# Fitting a nanobody to a helical face of a sigma factor

The surface covered by this nanobody is mostly helical, with small and hydrophobic side chains bordered by charged ones, many of them acidic. It belongs to a sigma-70 family RNA polymerase sigma factor from Actinomycetes.

Target sequence: MTDALADDSDDPGEDARVCTPSDVAAQYRQHHEWLRKVANRFFDGKRPDLADEAIGLLFAHLLELVEEQKLTDLGEGWRGYLRRAVLNRCVDLVRTEKKTRERFPPGDPEAPRIIDHDPLGDYAAAEDLARRRQGKLNTAVENLSERQVKIVRHVLNGETNKQIGEELGITGQAVGDQLKTIIKKCHEEVTKDE

Starting nanobody: QVQLQESGGGLEQPGGSLRLSCATSGVILRIFQMGWYRQAPGKQRELVATFFGDDIAVYADFVEGRFTISRDNAKNTVYLQMNGLRPEDTAVYYCHAYIIPRGSRRPSAYWGQGTQVTVSS

Modelled complex:
Amino acid sequence: MTDALADDSDDPGEDARVCTPSDVAAQYRQHHEWLRKVANRFFDGKRPDLADEAIGLLFAHLLELVEEQKLTDLGEGWRGYLRRAVLNRCVDLVRTEKKTRERFPPGDPEAPRIIDHDPLGDYAAAEDLARRRQGKLNTAVENLSERQVKIVRHVLNGETNKQIGEELGITGQAVGDQLKTIIKKCHEEVTKDE
Amino acid sequence: QVQLQESGGGLEQPGGSLRLSCATSGVILRIFQMGWYRQAPGKQRELVATFFGDDIAVYADFVEGRFTISRDNAKNTVYLQMNGLRPEDTAVYYCHAYIIPRGSRRPSAYWGQGTQVTVSS
């Protein structure tokens, strides 16, 4: 699990304010509906229970950091951080359910429900790649078409493929196919000359 | 072993009041969030109100000041005072918490079994 942004930098720390529980609640009020969209998209709308749990676990973790005085105000960085953190919680929940399912025989009524697609691969690969190769990623983004940039912006705002398709006049499946193309283009550009 | 038990649901008329209670059992090291969600037939479960930490309450917009969450720290009990009840408040109300129980280093989600609130027209 990726930790919250603990302040271990001397330069940003000079202006950084340590958060209180009220600051965490304000981030919840401001971002909760958007985070629900992000998490539900991860689960393809099929597991709103897990989406809500991911958000709850994220904010419980933030409150732990507040107790330890390790959470500083991220300013403009809150939205990006919260998106990444909630997706990491979604990944954790998928892995936890997989482990639990493996302990129960097939058809056991006590077995948890398992999601029937692997959302982990698409997001984990894209996120890991972006983190490691930020400069080359900027070059890859410059090579995306205007349509592809628009799709990326809608995804970052938490819209589903169906919603994006409705806005762009194409099917949700076509949006998904474009996202696979975008990720492949970014990966190829970032790994070029390696 | 941590368990949450709700009580106080029932049938009420529009404009009426109910008070829900949720008691915890088991040995608890920390409570990070504790409060109430609801689920009406055919709808997704939604937040009603929850505490963040000891004293910060967060309410859903639909509450519109009609409900008040409170707590008794000595009993690890949270309450939901529901006033001005409307037919659309009809739902199963669930106690929910993020807790570190004894023997764990990480918070986990806990849910009660739910208590039915019905507001007849």

Numbering is sequential along each chain and follows no antibody scheme. Every structure and outcome here is a computed prediction, with no binding measurement behind it. Each candidate carries edits to the binder and is compared with the parent sequence, the best design up to that point.

## The centre and its acidic rim

Q: What does p.Phe32Tyr + p.Phe52Ile + p.Tyr98Thr do across the three CDR loops?

A: Predicted binding is much stronger. In CDR1, Tyr32 still lies against target Ala60, Leu63 and Glu64, and adds a hydrogen bond to Glu64. In CDR2, the smaller Ile52 keeps target Ala25, Tyr28 and Leu63 but releases Val24 and Phe59. In CDR3, Thr98 retains only target Gly56, giving up Leu57, Ala60 and a hydrogen bond to the Glu53 backbone.

The binder shifts, bringing its Tyr37 and Thr50 to target Tyr28. Trimming bulky rings may let it settle better, though no edit can be credited alone. This candidate becomes the parent sequence.

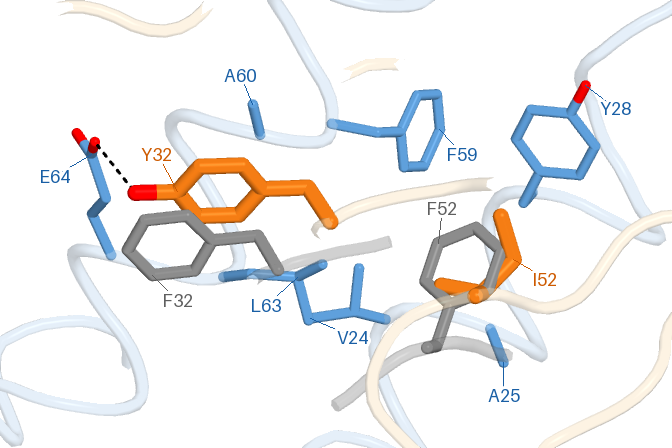
Edits p.Phe52Ile and p.Phe32Tyr near target Tyr28, Leu63 and Glu64, with old side chains gray, new ones orange and target residues blue. The close-ups each come from a single predicted structure, whose polar contacts are dashed; the description keeps to bonds found in a majority of the models.

Q: How does p.Ile100Arg + p.Ser108Asp in CDR3 fare?

A: It is a better predicted binder. Neither old side chain makes steady contact. Arg100 now forms a salt bridge with target Glu64, while Asp108 only grazes target Leu57. A positive charge on this acidic rim is the likelier explanation, although the edits are not separated. Both are carried forward.

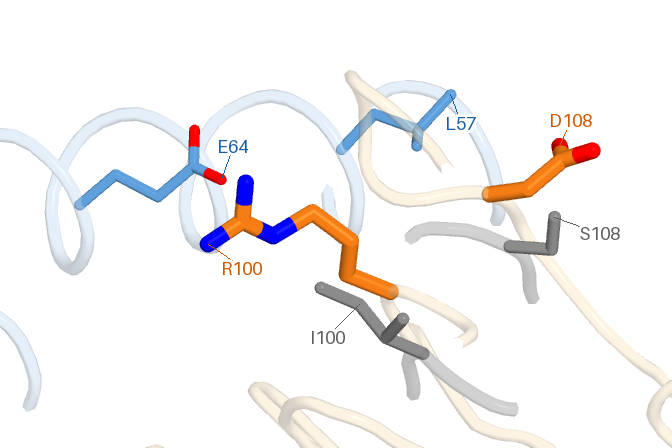
Edits p.Ile100Arg and p.Ser108Asp with target Leu57 and Glu64.

Q: What follows from p.Tyr32Leu + p.Ala109Gly?

A: A large predicted loss. Leu32 touches the same target residues as tyrosine but cannot hydrogen-bond to Glu64. In CDR3, Gly109 lacks the methyl group that rested on target Glu53, and binder Asp108 now lies near that like charge. Any of these could contribute, and the parent sequence stays.

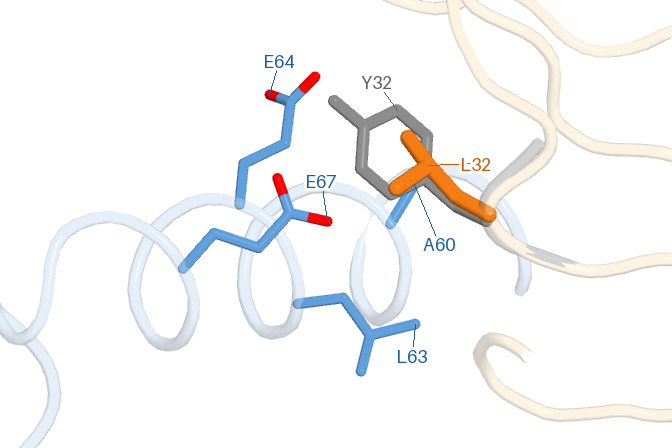
Edit p.Tyr32Leu near target Ala60, Leu63 and Glu64, with the old binder laid onto the new pose.

Q: And p.Tyr32Asp + p.Gly53Tyr?

A: Predicted binding is far weaker. Asp32 keeps only target Ala60, losing Leu63 and Glu64, and brings a negative charge toward an acidic patch. In CDR2, Tyr53 reaches target Pro21 and Leu63, where glycine only brushed Leu63. That added contact does not rescue the candidate.

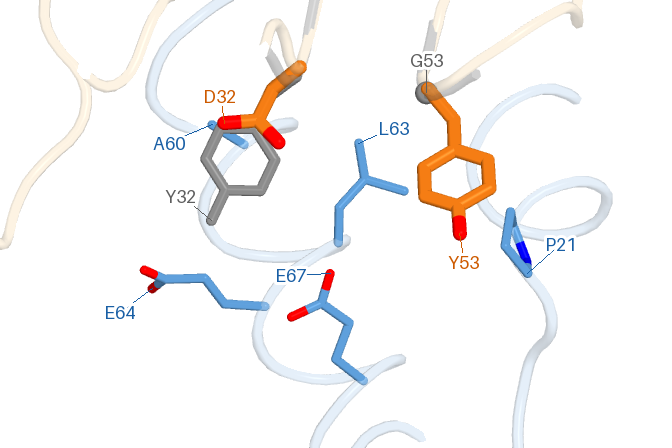
Edits p.Tyr32Asp and p.Gly53Tyr with target Pro21, Ala60, Leu63 and Glu64.

## CDR2 and the loops around it

Q: What is the effect of p.Ile56Leu + p.Val58Ile in CDR2?

A: Predicted binding is essentially unchanged. Leu56 sits on target Ser22 and Ala25, and Ile58 on target Tyr28 and Arg29, just as their predecessors do. These conservative hydrophobic swaps seem tolerated, but neither is adopted.

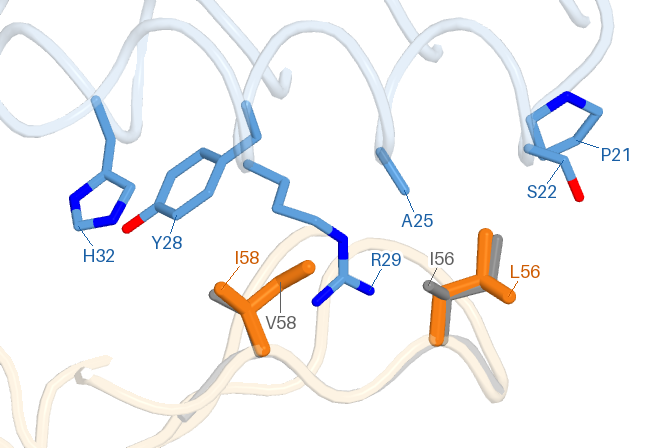
Edits p.Ile56Leu and p.Val58Ile beside target Ser22, Ala25, Tyr28 and Arg29.

Q: Where does p.Tyr32Leu + p.Pro107Ile lead?

A: The predicted effect is strongly negative. Leu32 again lacks the hydrogen bond to target Glu64. Ile107 covers target Ala60 and Glu64 as proline does, but proline's ring also restrains the backbone, so CDR3 may lose some of its shape.

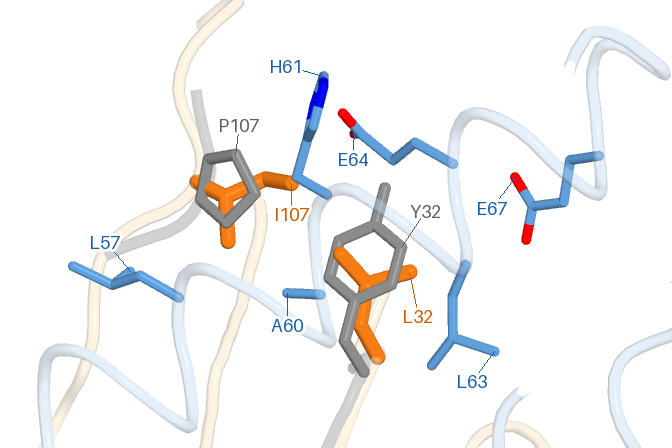
Edits p.Tyr32Leu and p.Pro107Ile near target Ala60, Leu63 and Glu64.

Q: What happens with p.Val58Leu + p.His96Ile?

A: This is a much poorer predicted binder. No reliable binding arrangement emerges, so new contacts cannot be read. In the parent sequence, Val58 lies on target Tyr28 and Arg29, and His96 of CDR3 on target Glu53. Leucine branches differently from valine, and isoleucine offers an acid no polar partner; either might matter.

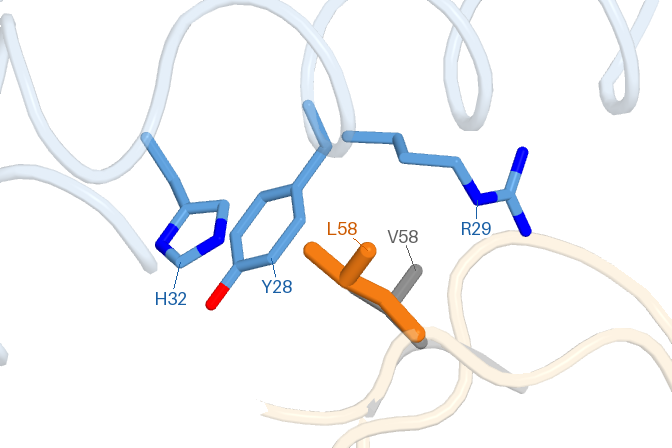
Edit p.Val58Leu near target Tyr28, Arg29 and His32, with the variant laid onto the earlier design's pose.

Q: How about p.Gly53Pro + p.His96Leu?

A: It is predicted to diminish binding sharply, and the binder's placement is again uncertain. Gly53 has little contact to lose, but proline may force a different turn on CDR2. Leu96 also puts a purely hydrophobic group where histidine meets target Glu53.

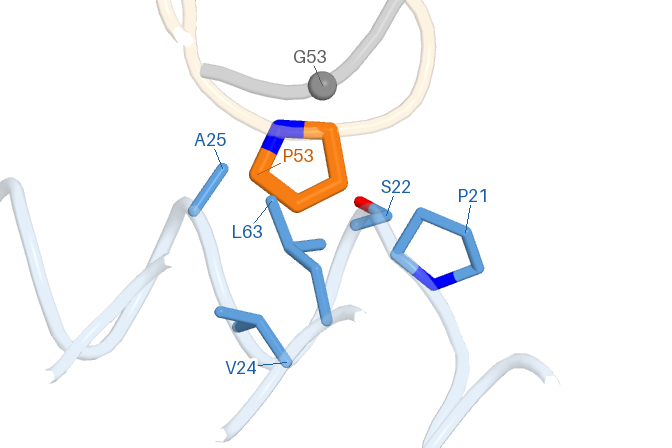
Edit p.Gly53Pro near target Pro21, Ala25 and Leu63, with the variant laid onto the earlier design's pose.

## CDR1 and the glutamates

Q: What comes of p.Arg30Trp + p.Asp108Asn?

A: The predicted loss is large. Arg30 of CDR1 forms a salt bridge with target Glu67, whereas Trp30 merely leans on it. Asn108, like aspartate, scarcely reaches target Leu57. Contacts appear elsewhere, including binder Ile52 with target Leu63, but the missing charge pair plausibly outweighs them.

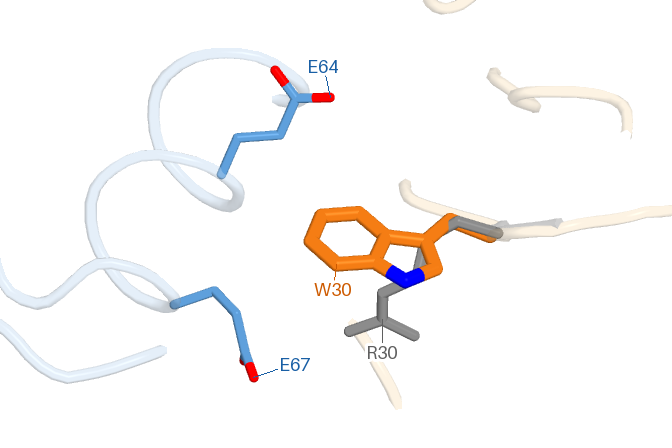
Edit p.Arg30Trp with target Glu64 and Glu67, the old binder laid onto the new pose.

Q: What does p.Tyr32Lys + p.Val58Tyr bring?

A: Much weaker predicted binding. Lys32 gains a salt bridge with target Glu67 but loses target Leu63 and the hydrogen bond to Glu64. Tyr58 stays on target Tyr28 and Arg29, yet the backbone of binder Ala57 loses its hydrogen bond to Arg29, perhaps displaced by the larger ring. A new salt bridge is not enough here.

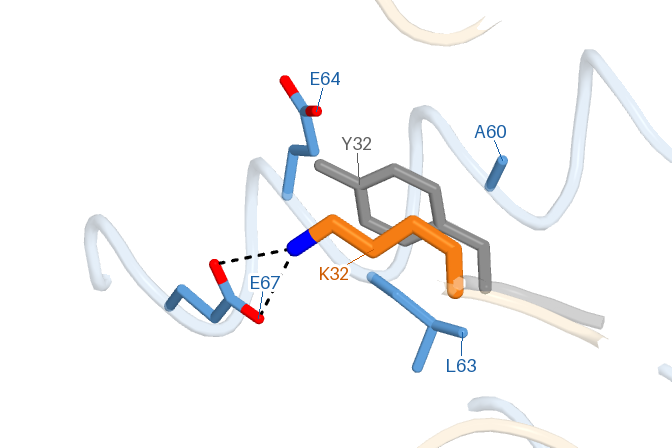
Edit p.Tyr32Lys among target Ala60, Leu63, Glu64 and Glu67.

## The floor of the site

Q: How does p.Ile52Leu + p.Thr98Asn compare?

A: The predicted effect is heavily negative. Leu52 keeps target Ala25 and Tyr28 and adds Leu63. Asn98 trades target Leu57 for Ala60 and hydrogen-bonds to the backbone of target Gly56. These contacts do not explain the loss. Both old residues branch at the beta carbon, which may suit the local backbone.

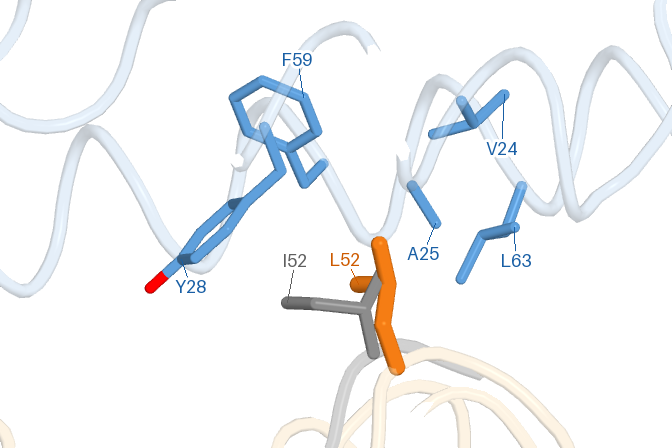
Edit p.Ile52Leu near target Ala25, Tyr28 and Leu63.

Q: What about p.Ile56Pro + p.Val58Phe?

A: Predicted binding falls steeply, with no dependable model of the complex. In the parent sequence these positions cover target Ser22, Ala25, Tyr28 and Arg29. Proline could distort the backbone next to binder Ala57, and phenylalanine may be too bulky for valine's place.

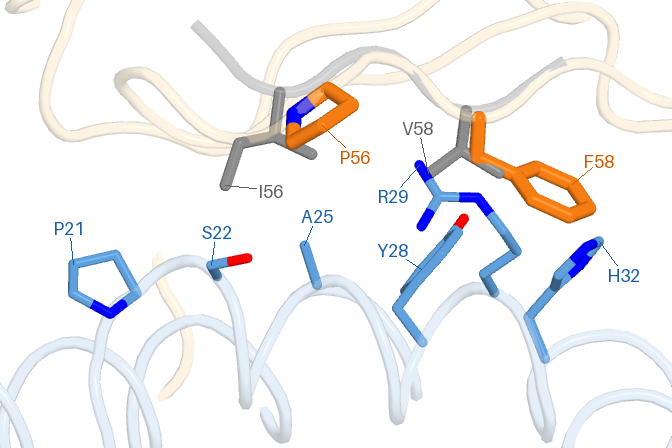
Edits p.Val58Phe and p.Ile56Pro near target Ala25, Tyr28 and Arg29, with the variant laid onto the earlier design's pose.

Q: What results from p.Tyr32Leu + p.Thr98Asn?

A: A far poorer predicted binder. Leu32 loses target Leu63 as well as the hydrogen bond to Glu64. Asn98 leaves target Gly56 and only skims Leu57, and binder Ala57 no longer bonds to target Arg29. The fit appears to loosen across the site.

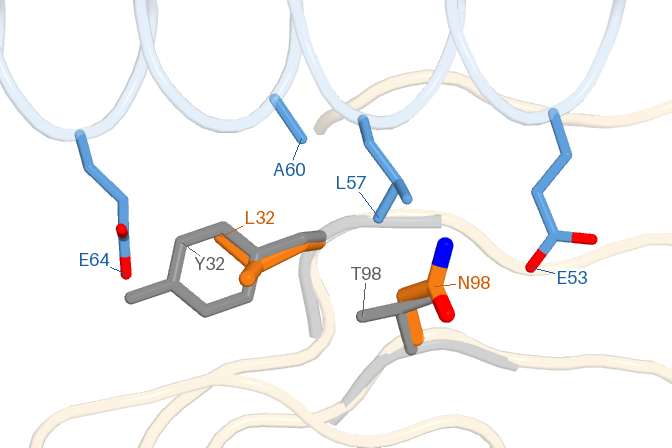
Edits p.Tyr32Leu and p.Thr98Asn near target Leu57, Ala60 and Glu64, with the old binder laid onto the new pose.

Q: What does p.Ile52Pro + p.Thr98Asn + p.Arg100Thr do?

A: It is predicted to diminish binding greatly, and no trustworthy pose is found. The edits replace the side chains resting on target Ala25, Tyr28, Gly56 and Leu57, and remove the charge that pairs with target Glu64. Their separate costs cannot be told apart.

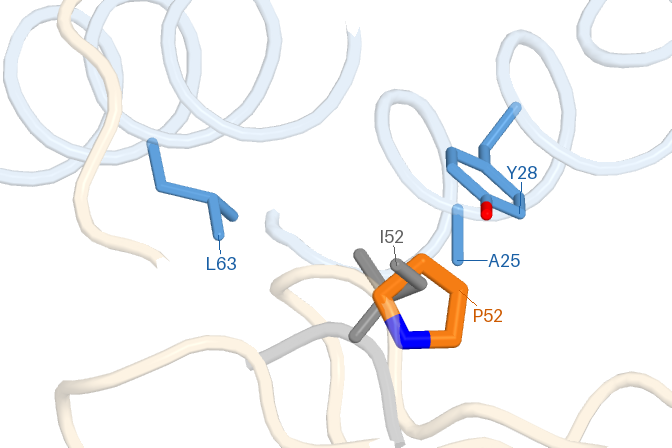
Edit p.Ile52Pro near target Ala25, Tyr28 and Leu63, with the variant laid onto the earlier design's pose.

## The edges of the interface

Q: What is the effect of p.Leu29Ser + p.Ile56Thr?

A: The pair is predicted to boost binding. Binder position 29, in CDR1, has no steady contact before or after. Thr56 keeps target Ala25 and lets go of Ser22. The contacts offer no clear reason for the gain, though small polar groups may suit these positions if they are partly exposed. This candidate becomes the parent sequence.

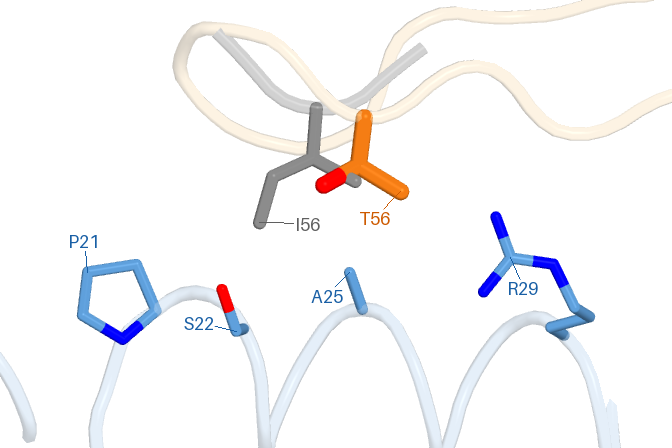
Edit p.Ile56Thr beside target Pro21, Ser22, Ala25 and Arg29.

Q: How does p.Tyr32Ser + p.Thr56Ile + p.His96Asn perform?

A: Predicted binding is weaker. Ser32 has a hydroxyl but, being short, reaches only target Ala60. Asn96 makes no steady contact where histidine meets target Glu53, and binder Pro107 moves from target Glu64 to Leu57. Ile56 adds target Pro21 and Ser22, which does not make up the difference.

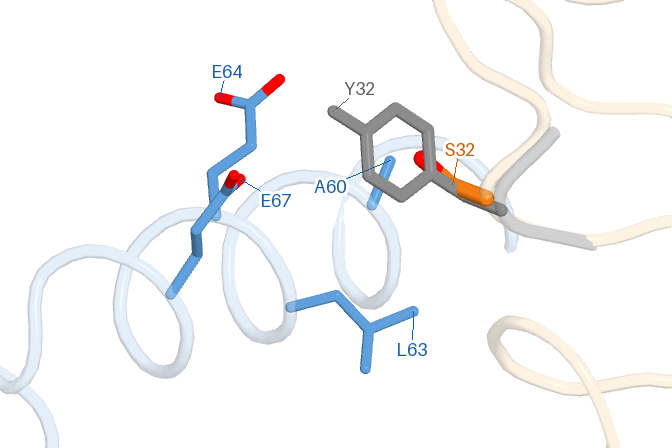
Edit p.Tyr32Ser with target Ala60, Leu63, Glu64 and Glu67.

Q: What follows from p.Arg100Phe + p.Pro107Leu?

A: A severe predicted loss, with the binder's position left unresolved. Phenylalanine cannot replace the salt bridge to target Glu64, and leucine removes the rigid ring lying on target Ala60 and Glu64. Either change could unsettle CDR3, so the parent sequence stays.

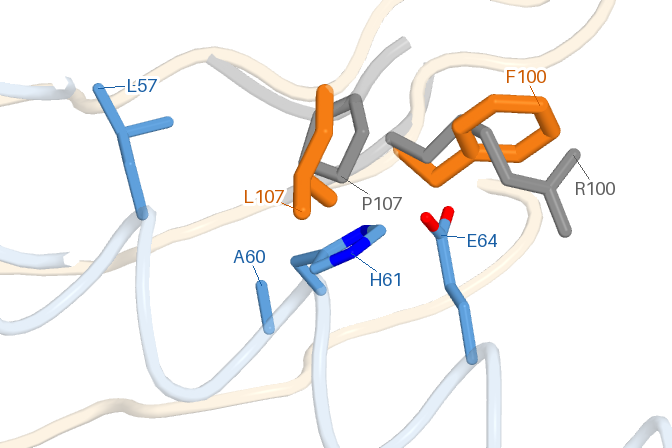
Edits p.Pro107Leu and p.Arg100Phe near target Ala60 and Glu64, with the variant laid onto the earlier design's pose.

## What this target wants from a binder

The best design carries p.Leu29Ser + p.Phe32Tyr + p.Phe52Ile + p.Ile56Thr + p.Tyr98Thr + p.Ile100Arg + p.Ser108Asp. Its predicted binding is much stronger than that of the starting nanobody, and its interface is modelled with confidence.

Best sequence: QVQLQESGGGLEQPGGSLRLSCATSGVISRIYQMGWYRQAPGKQRELVATFIGDDTAVYADFVEGRFTISRDNAKNTVYLQMNGLRPEDTAVYYCHATIRPRGSRRPDAYWGQGTQVTVSS

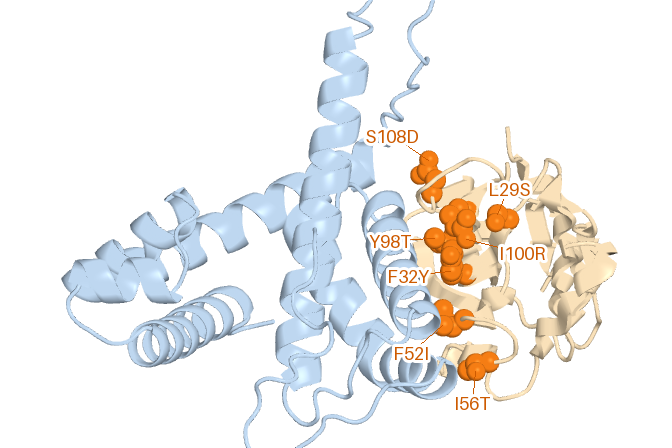
The whole final complex, with the target pale blue, the binder pale orange and side chains that differ from the start as orange spheres.

Because the edits come in groups, each preference is an inference. At the acidic rim, the predictions favor binder Arg30 against target Glu67 and binder Arg100 against target Glu64. They also favor Tyr32, which combines a ring over target Ala60 and Leu63 with a hydrogen bond to Glu64. Every candidate that replaces this tyrosine fares worse.

Across the middle they favor compact, beta-branched side chains: binder Ile52 on target Ala25 and Tyr28, Thr56 on target Ala25, valine or isoleucine at binder position 58 on target Tyr28 and Arg29, and Thr98 on target Gly56 and Leu57. Binder His96 and Ala109 beside target Glu53, and Pro107 over target Ala60, appear worth keeping. The unedited framework also contributes, with binder Trp111 against target Asp49, Asp52 and Glu53.

The predictions argue against new prolines in CDR2, aromatic rings at binder position 58, asparagine at 98, hydrophobic replacements for His96, and loss of the arginines facing the glutamates. They favor suitable shape and charge over simply touching more of the target.